# Mutating a nanobody against a Bacillota Nudix hydrolase domain protein

The target is a Nudix hydrolase domain-containing protein from a Bacillota bacterium.

Target sequence: MQYPKHIVYVTGIIENEQGEILMIKSSYRPGWEPPGGIVELGEDAITAVVREVKEETGYDVKITGILSVVQNTGSPGSEAKFGLVFKGEPTGGQAQTSAESLAVAWLPPDQALELIQAEGMKVRVLDALAFAGKVNFKAYISKPSFQVVRELR

Starting nanobody, numbered sequentially along the chain: EVQLVESGGGLVQAGGFLRLSCELRGSDFGTGTSAWFRQAPGKEREFVAGMTSSGLSAEFVKGRFTISRDNAKSTVYLQMSSLKPEDTAIYFCARRTKPRLGYPEDTLEYWGRGTQVTVSS

The two are predicted to dock like this:
């Protein structure tokens, strides 16, 4: 028997003392987004987001909370995914680009939102801006068009 | 010194409307984050709506409550429509000058005394 499989990914919403968030310019989709990536076998989700932030931005970070759980339930031509969105803050390092990030910047949240083109990434930042102490859940589909299909706050 | 003064609460029948006001006294209105919370008897205080200094808003009672502001009057509003008995609560205005994401209750520096909203069935 083969069990269904979902991709598990993580996103880091990293905030500095000025209230700016850490953003990368993606090498493989249009626009800017928070750093993140796929959780690999043998690591936990917090380890994954710290690793991905370091790889894509050069910054060391500590994770201070979980903001949301997002799910793309999948569709023909689209993979099913679970996402964990973490809050964190920088602890060291310095900006460095990577094969997956063409630029790294600290941006005020309203400017960051204007630079995001992927709707799923925009939702992650919007949910961080609306976070009020309870982890929220959001499910969406991306085809034929982006649509939130369930939310629990 | 810094003071938030809520007004506009009262008794209203279900389906009705109210506009709550929160006047900021003693500080620069345009540099902070404002939020509305509510607390019903026996329940935890919960977030209702907020607005950043740049004007980005979040509203948890979608379709029924809207936050807005008037910089000239140093006042933040909560427009409440289609009120239901479950909206009965004390409504609190809160504010933060330090830039931070979100509206966690412990990050809000100033709180008003609250205004009672009672929605009868």
């Amino acid at each position: 028997m083969q069990y269904p499989k979902h991709i598990v990914y993580v996103t880091g919403i990293i905030e500095n003392e000025q209230g700016e968030i850490l953003m990368i310019k993606s090498s493989y989709r249009p626009g800017w987004e928070p750093p993140g990536g796929i959780v690999e076998l043998g690591e936990d989700a917090i380890t994954a987001v710290v690793r991905e932030v370091k790889e894509e931005t050069g910054y060391d970070v500590k994770i201070t909370g979980i903001l949301s759980v997002v799910q793309n339930t999948g569709s023909p031509g689209s993979e099913a995914k679970f996402g964990l969105v973490f809050k964190g803050e920088p602890t060291g390092g310095q900006a460095q680009t990577s094969a997956e990030s063409l630029a790294v910047a600290w941006l005020p949240p309203d400017q960051a939102l204007e630079l995001i083109q992927a709707e799923g990434m925009k939702v992650r930042v919007l949910d961080a801006l609306a976070f009020a102490g309870k982890v929220n859940f959001k499910a969406y589909i991306s085809k034929p068009s982006f649509q939130v299909v369930r939310e629990l706050r | 010194e810094v003071q938030l003064v809520e007004s506009g609460g009262g008794l209203v029948q279900a389906g009705g409307f109210l506009r709550l006001s929160c006047e900021l006294r003693g500080s620069d209105f345009g540099t902070g984050t404002s939020a509305w919370f509510r607390q019903a008897p026996g329940k935890e205080r919960e977030f209702v709506a907020g607005m950043t200094s740049s004007g980005l808003s979040a509203e948890f009672v979608k379709g029924r409550f809207t936050i807005s502001r008037d910089n000239a009057k140093s006042t933040v509003y909560l427009q409440m429509s289609s009120l239901k008995p479950e909206d009965t609560a004390i409504y609190f205005c809160a504010r933060r000058t330090k830039p931070r994401l979100g509206y966690p209750e412990d990050t809000l520096e100033y709180w008003g005394r609250g205004t009672q909203v009672t929605v009868s069935s």

All structures and outcomes here are computed rather than measured, and each score reflects a structure prediction model's view of the interface.

## Variant 1: S54H

S54, in the nanobody's CDR2, only grazes the target's D110. With histidine there, the score is essentially unchanged. H54 finds no steady partner, so the larger side chain seems to add nothing, and serine stays.

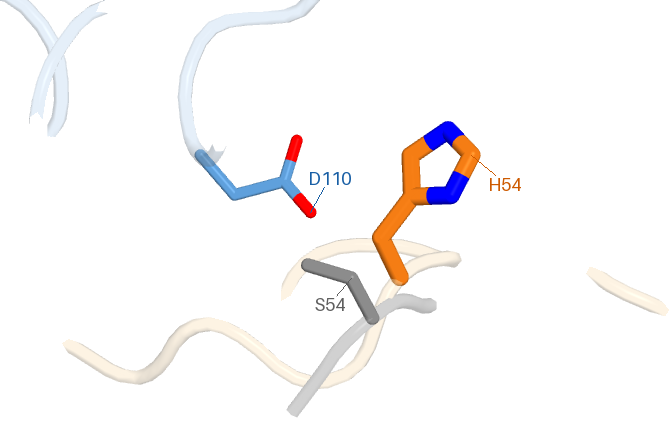
S54H beside the target's D110, with the old side chain gray, the new one orange and target residues blue. In every panel, a dashed line is a polar contact in that particular model; the discussion ignores those that don't recur across predictions.

## Variant 2: P99T and R100K

In CDR3, P99 rests against the target's Q18, while R100 brushes the target's E15. The double mutant is far inferior by the score, and the model cannot place it confidently. Losing proline's rigidity may unsettle the loop, but the two mutations cannot be judged separately.

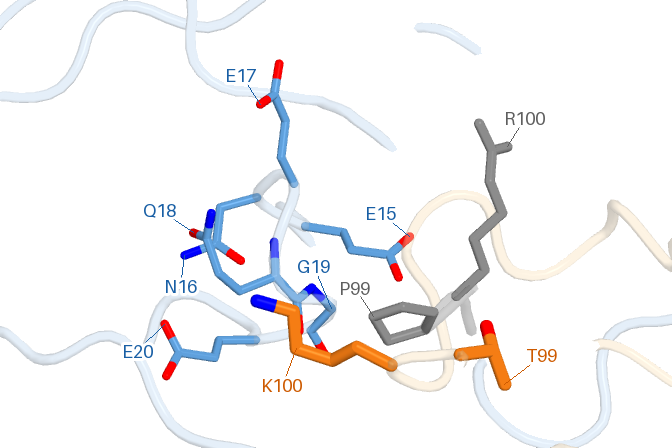
P99T and R100K, laid onto the earlier design's pose, near target residues E15 to E20.

## Variant 3: P99N

Here the proline on the target's Q18 alone is replaced, by asparagine. The score rates this variant inferior. N99 loses Q18 and merely skims the target's G19, suggesting that a small polar side chain cannot replace proline's nonpolar packing.

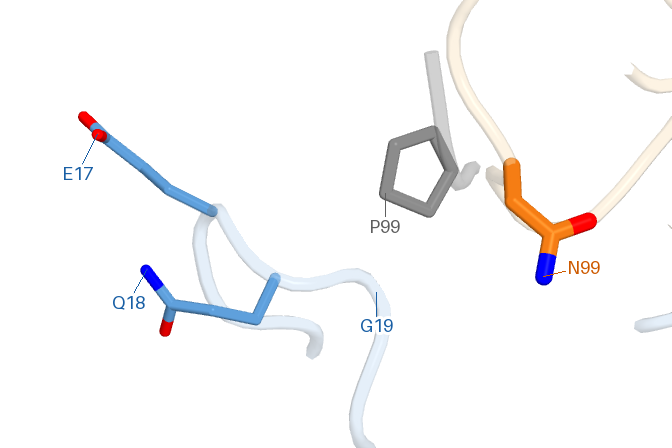
P99N with the target's E17, Q18 and G19.

## Variant 4: P99H

Histidine offers a different ring in place of the proline that meets the target's Q18. It is inferior by the score. H99 comes near the target's E15, E17, Q18 and G19 without settling on any, and these glancing contacts probably count for less than one snug fit.

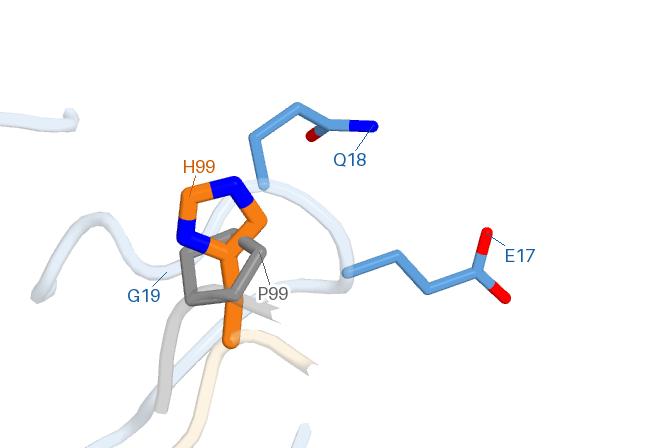
P99H with the target's E17, Q18 and G19.

## Variant 5: L101I

L101, in CDR3, lies against the target's E15, I21, P109 and L129, and its backbone hydrogen-bonds to E15. Isoleucine proves superior by the score and enters the working design.

I101 keeps that hydrogen bond and packs against E15, K87 and L129. The nanobody's G102 gains a backbone hydrogen bond with the target's L129, and its L56 shifts from the target's D110 to L113. Isoleucine is as hydrophobic as leucine but branches nearer the backbone, which may seat the loop better.

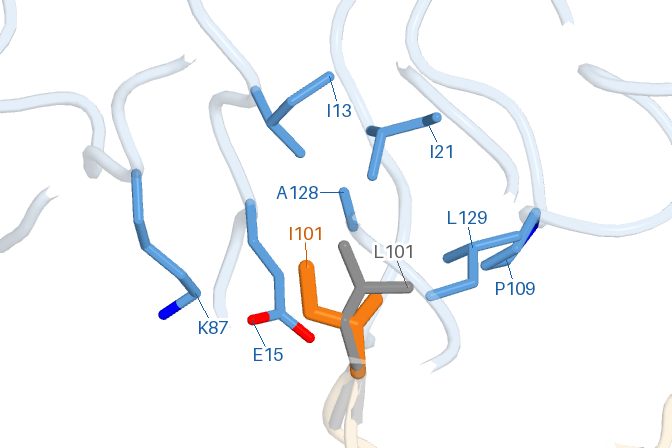
L101I among target residues including E15, I21, K87 and L129.

## Variant 6: Y103F and P104E

Further along CDR3, Y103 touches the target's A130 and A132 and forms a backbone hydrogen bond with F131, on which P104 also leans. Together the mutations are superior by the score, and both are carried forward.

F103 retains A130 and the hydrogen bond. E104 packs against F131 and A132 and forms a salt bridge with the target's K87, which the nanobody's I101 no longer touches. The charge pair or the removal of tyrosine's hydroxyl could help, but neither mutation is tested alone.

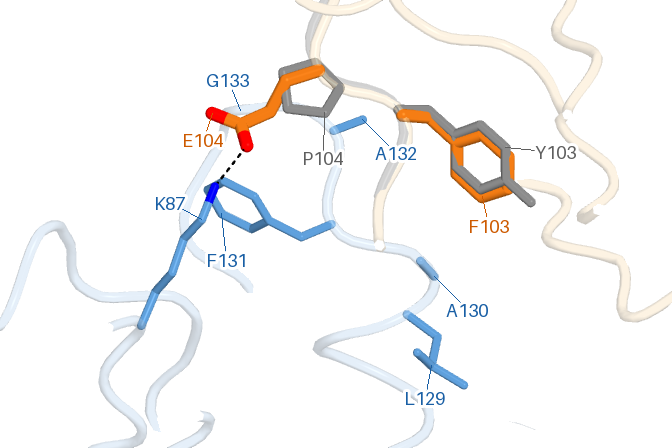
Y103F and P104E with the target's K87 and residues L129 to G133.

## Variant 7: F103M

Methionine replaces the CDR3 phenylalanine that covers the target's A130 and bonds through its backbone to F131. By the score, the result is inferior to the working design. The hydrogen bond survives but the A130 contact goes, so a flexible chain seems a poor substitute for a flat ring.

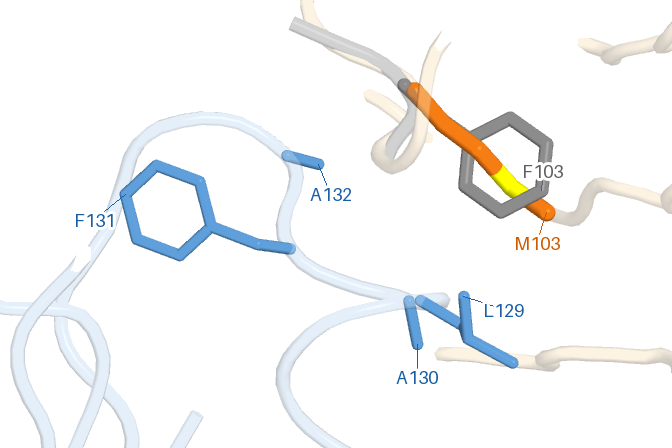
F103M beside target residues L129 to A132.

## Variant 8: F103V and E104W

These mutations remove the CDR3 ring on the target's A130 and the glutamate that pairs with K87 and touches F131 and A132. The score marks the pair as far inferior. No reliable binding pose emerges, so there are no contacts to explain it. Valine may be too small, tryptophan too bulky, or both.

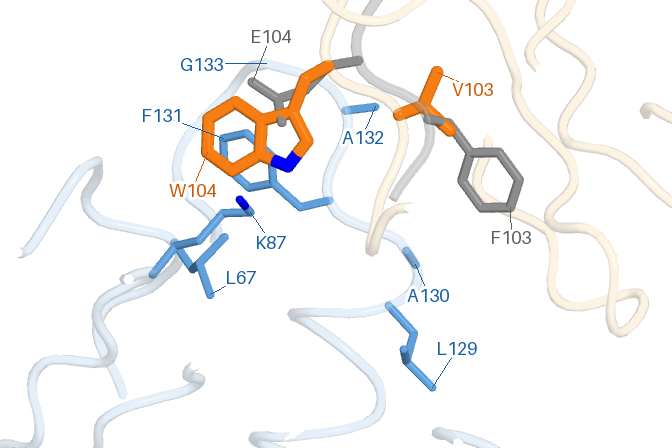
F103V and E104W with the target's L67, K87 and residues L129 to G133.

## Variant 9: S54T

Threonine adds a methyl group to the CDR2 serine that lightly touches the target's D110. The variant scores level with the working design and is not kept. T54 both packs against D110 and hydrogen-bonds to it, but such a bond may do little more than replace one with water.

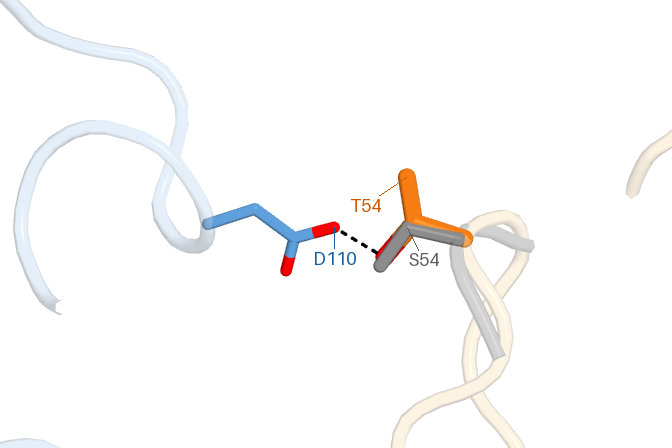
S54T beside the target's D110.

## Variant 10: A58F

A58, in CDR2, touches only the target's A130. Phenylalanine here is superior by the score and joins the working design.

F58 spreads over L126, L129 and A130 on a target helix, while the nanobody's L56 gives up a contact it had acquired with L129. The ring likely buries a hydrophobic patch that alanine is too short to cover.

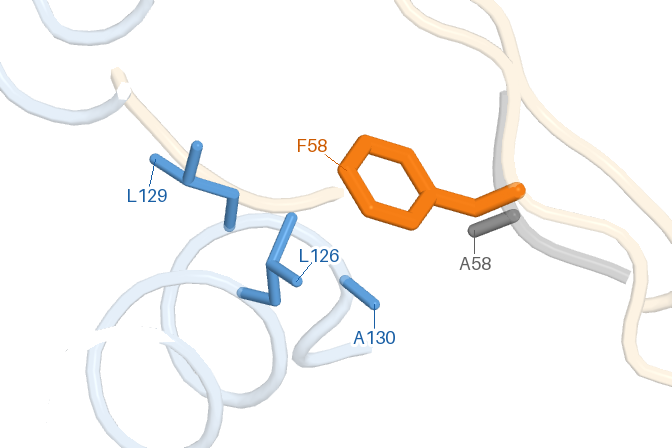
A58F with the target's L126, L129 and A130.

## Variant 11: P99L

Leucine takes the place of the CDR3 proline resting on the target's Q18. The score hardly moves, and proline stays. L99 preserves the Q18 contact, and the nanobody's G102 regains a backbone hydrogen bond with the target's L129 that had lapsed. Given the asparagine and histidine results, nonpolar packing appears to matter more here than proline's rigidity.

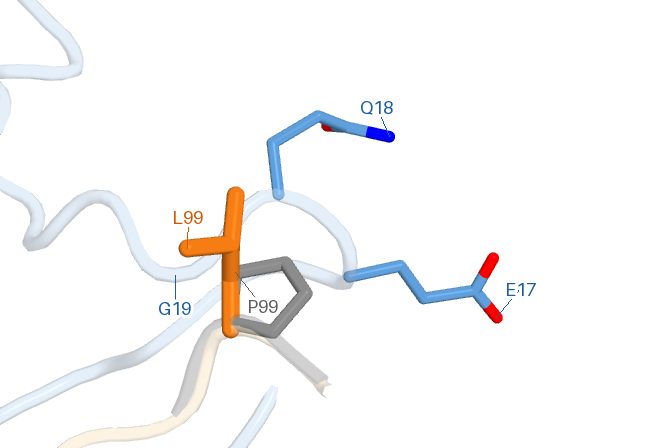
P99L with the target's E17, Q18 and G19.

## Variant 12: F58S and I101M

F58 in CDR2 covers the target's L126, L129 and A130, while I101 in CDR3 now meets E15, I21 and L129. Changing them to serine and methionine gives a design far inferior by the score.

S58 scarcely reaches the target's A130 and R153, and the nanobody's S54 loses the packing it had developed on D110. M101 keeps the backbone bond to E15 and touches the target's I13, E15, K87, A128 and L129. Uncovering the helix patch is a plausible cause, though methionine may share the blame.

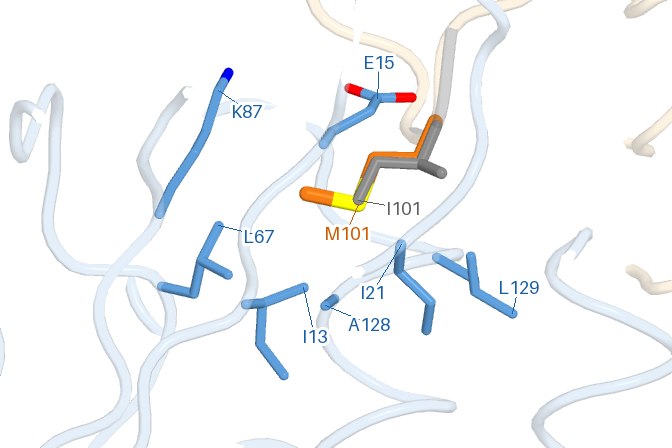
I101M, one of the two mutations, among target residues including I13, E15, K87, A128 and L129.

## Variant 13: E104L

E104, in CDR3, pairs with the target's K87 and lies against F131 and A132. Uncharged leucine is about equal by the score, so glutamate remains.

L104 keeps only F131, but the nanobody's I101 picks up K87 and its G102 bonds to the backbone of the target's L129. The salt bridge therefore looks dispensable, or at least replaceable by these contacts.

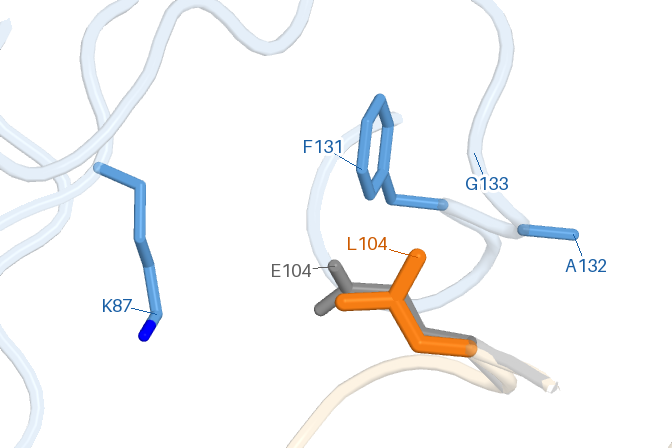
E104L with the target's K87, F131, A132 and G133.

## Variant 14: S54T

This CDR2 mutation returns in a working design that carries F58, where S54 already packs on the target's D110. The score shows no real difference, and serine is retained. T54 again adds a hydrogen bond to D110, a reminder that an extra bond need not raise predicted affinity.

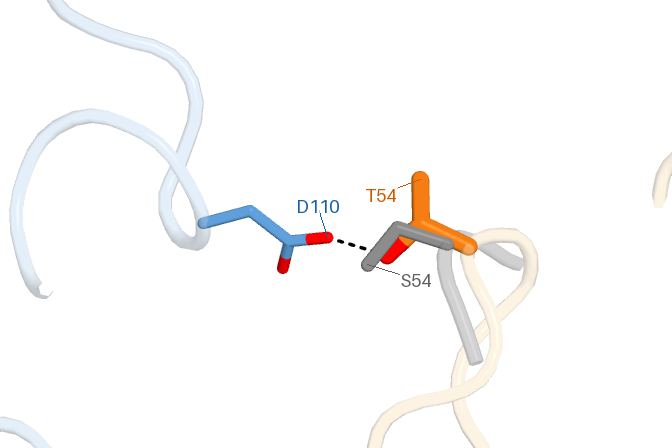
S54T with the target's D110.

## Variant 15: R100Y and E104W

Both CDR3 residues sit near the target's K87, R100 as a like charge and E104 as a salt-bridge partner that also touches F131 and A132. The aromatic pair comes out far inferior by the score.

Y100 only brushes the target's E15, and W104 contacts its L67, K87 and F131. The nanobody's P99 gains the target's G19, while S54 loses D110. Since leucine is tolerated at 104, tryptophan's bulk is a likelier problem than the lost charge, although R100Y could also be responsible.

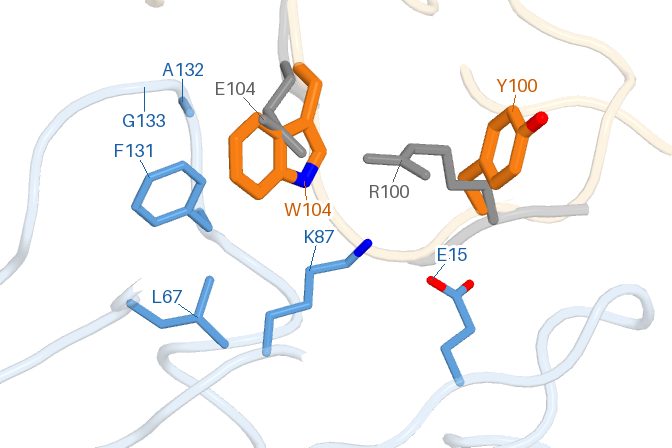
R100Y and E104W with target residues including E15, L67, K87 and F131.

## Variant 16: F103L

Leucine replaces the CDR3 ring on the target's A130, at the position whose backbone bonds to F131. The score finds it inferior. L103 keeps both interactions, so the contacts do not explain the drop. Taken with methionine, it suggests a preference for aromatic shape.

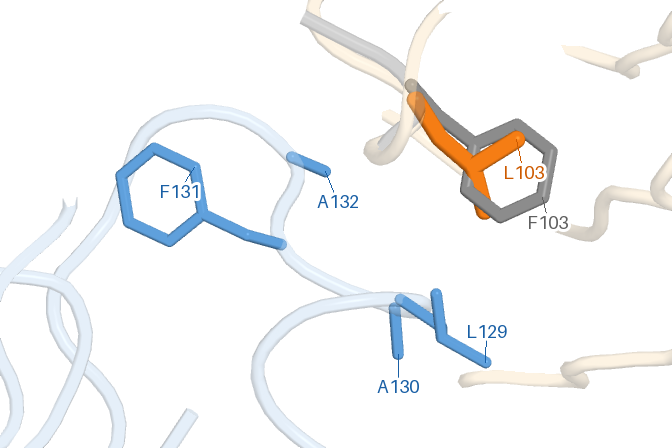
F103L beside target residues L129 to A132.

## Variant 17: I101K

Lysine brings a positive charge to the CDR3 position that touches the target's E15, I21 and L129. This variant is far inferior by the score.

K101 keeps the backbone bond, adds a salt bridge with E15 and packs against the target's I13, E15 and L129. The nanobody's G102 bonds to L129, while its S54 loses the target's D110. Burying a charge among hydrophobic side chains probably costs more than the salt bridge returns.

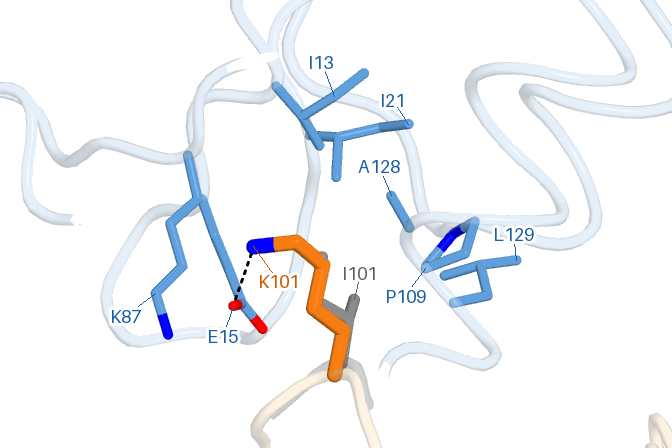
I101K among target residues including I13, E15, I21 and L129.

## The resulting design

The best design is variant 10, which carries A58F, L101I, Y103F and P104E. It is far superior to the starting nanobody by the score, and its interface is predicted with confidence.

Final sequence: EVQLVESGGGLVQAGGFLRLSCELRGSDFGTGTSAWFRQAPGKEREFVAGMTSSGLSFEFVKGRFTISRDNAKSTVYLQMSSLKPEDTAIYFCARRTKPRIGFEEDTLEYWGRGTQVTVSS

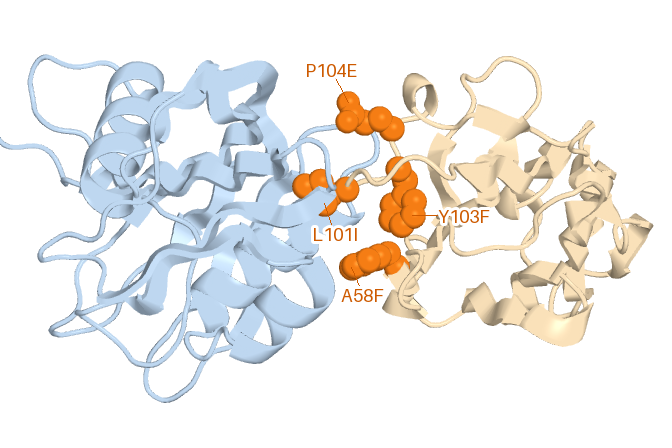
The final complex, with the target pale blue, the nanobody pale orange and the mutated side chains as orange spheres.

## What this target wants

The predictions favor hydrophobic cover for the target's L126, L129 and A130. In the nanobody, that means phenylalanine at 58 and an aromatic ring at 103, whose backbone bonds to the target's F131. Isoleucine suits 101, packing on the target's I21 and L129 while its backbone bonds to E15. The framework residues F47 and F60, never varied, contact the target's A132 and R153.

Other nanobody positions allow more choice. Proline or leucine serves at 99 against the target's Q18, and glutamate or leucine at 104 against F131. Position 54 is indifferent among serine, threonine and histidine.

The predictions argue against lysine at 101, asparagine or histidine at 99, and methionine or leucine at 103. Serine at 58 and tryptophan at 104 are also suspect, though they appear only in double mutants. Across these variants, well-fitted nonpolar side chains seem to count for more than added hydrogen bonds or salt bridges.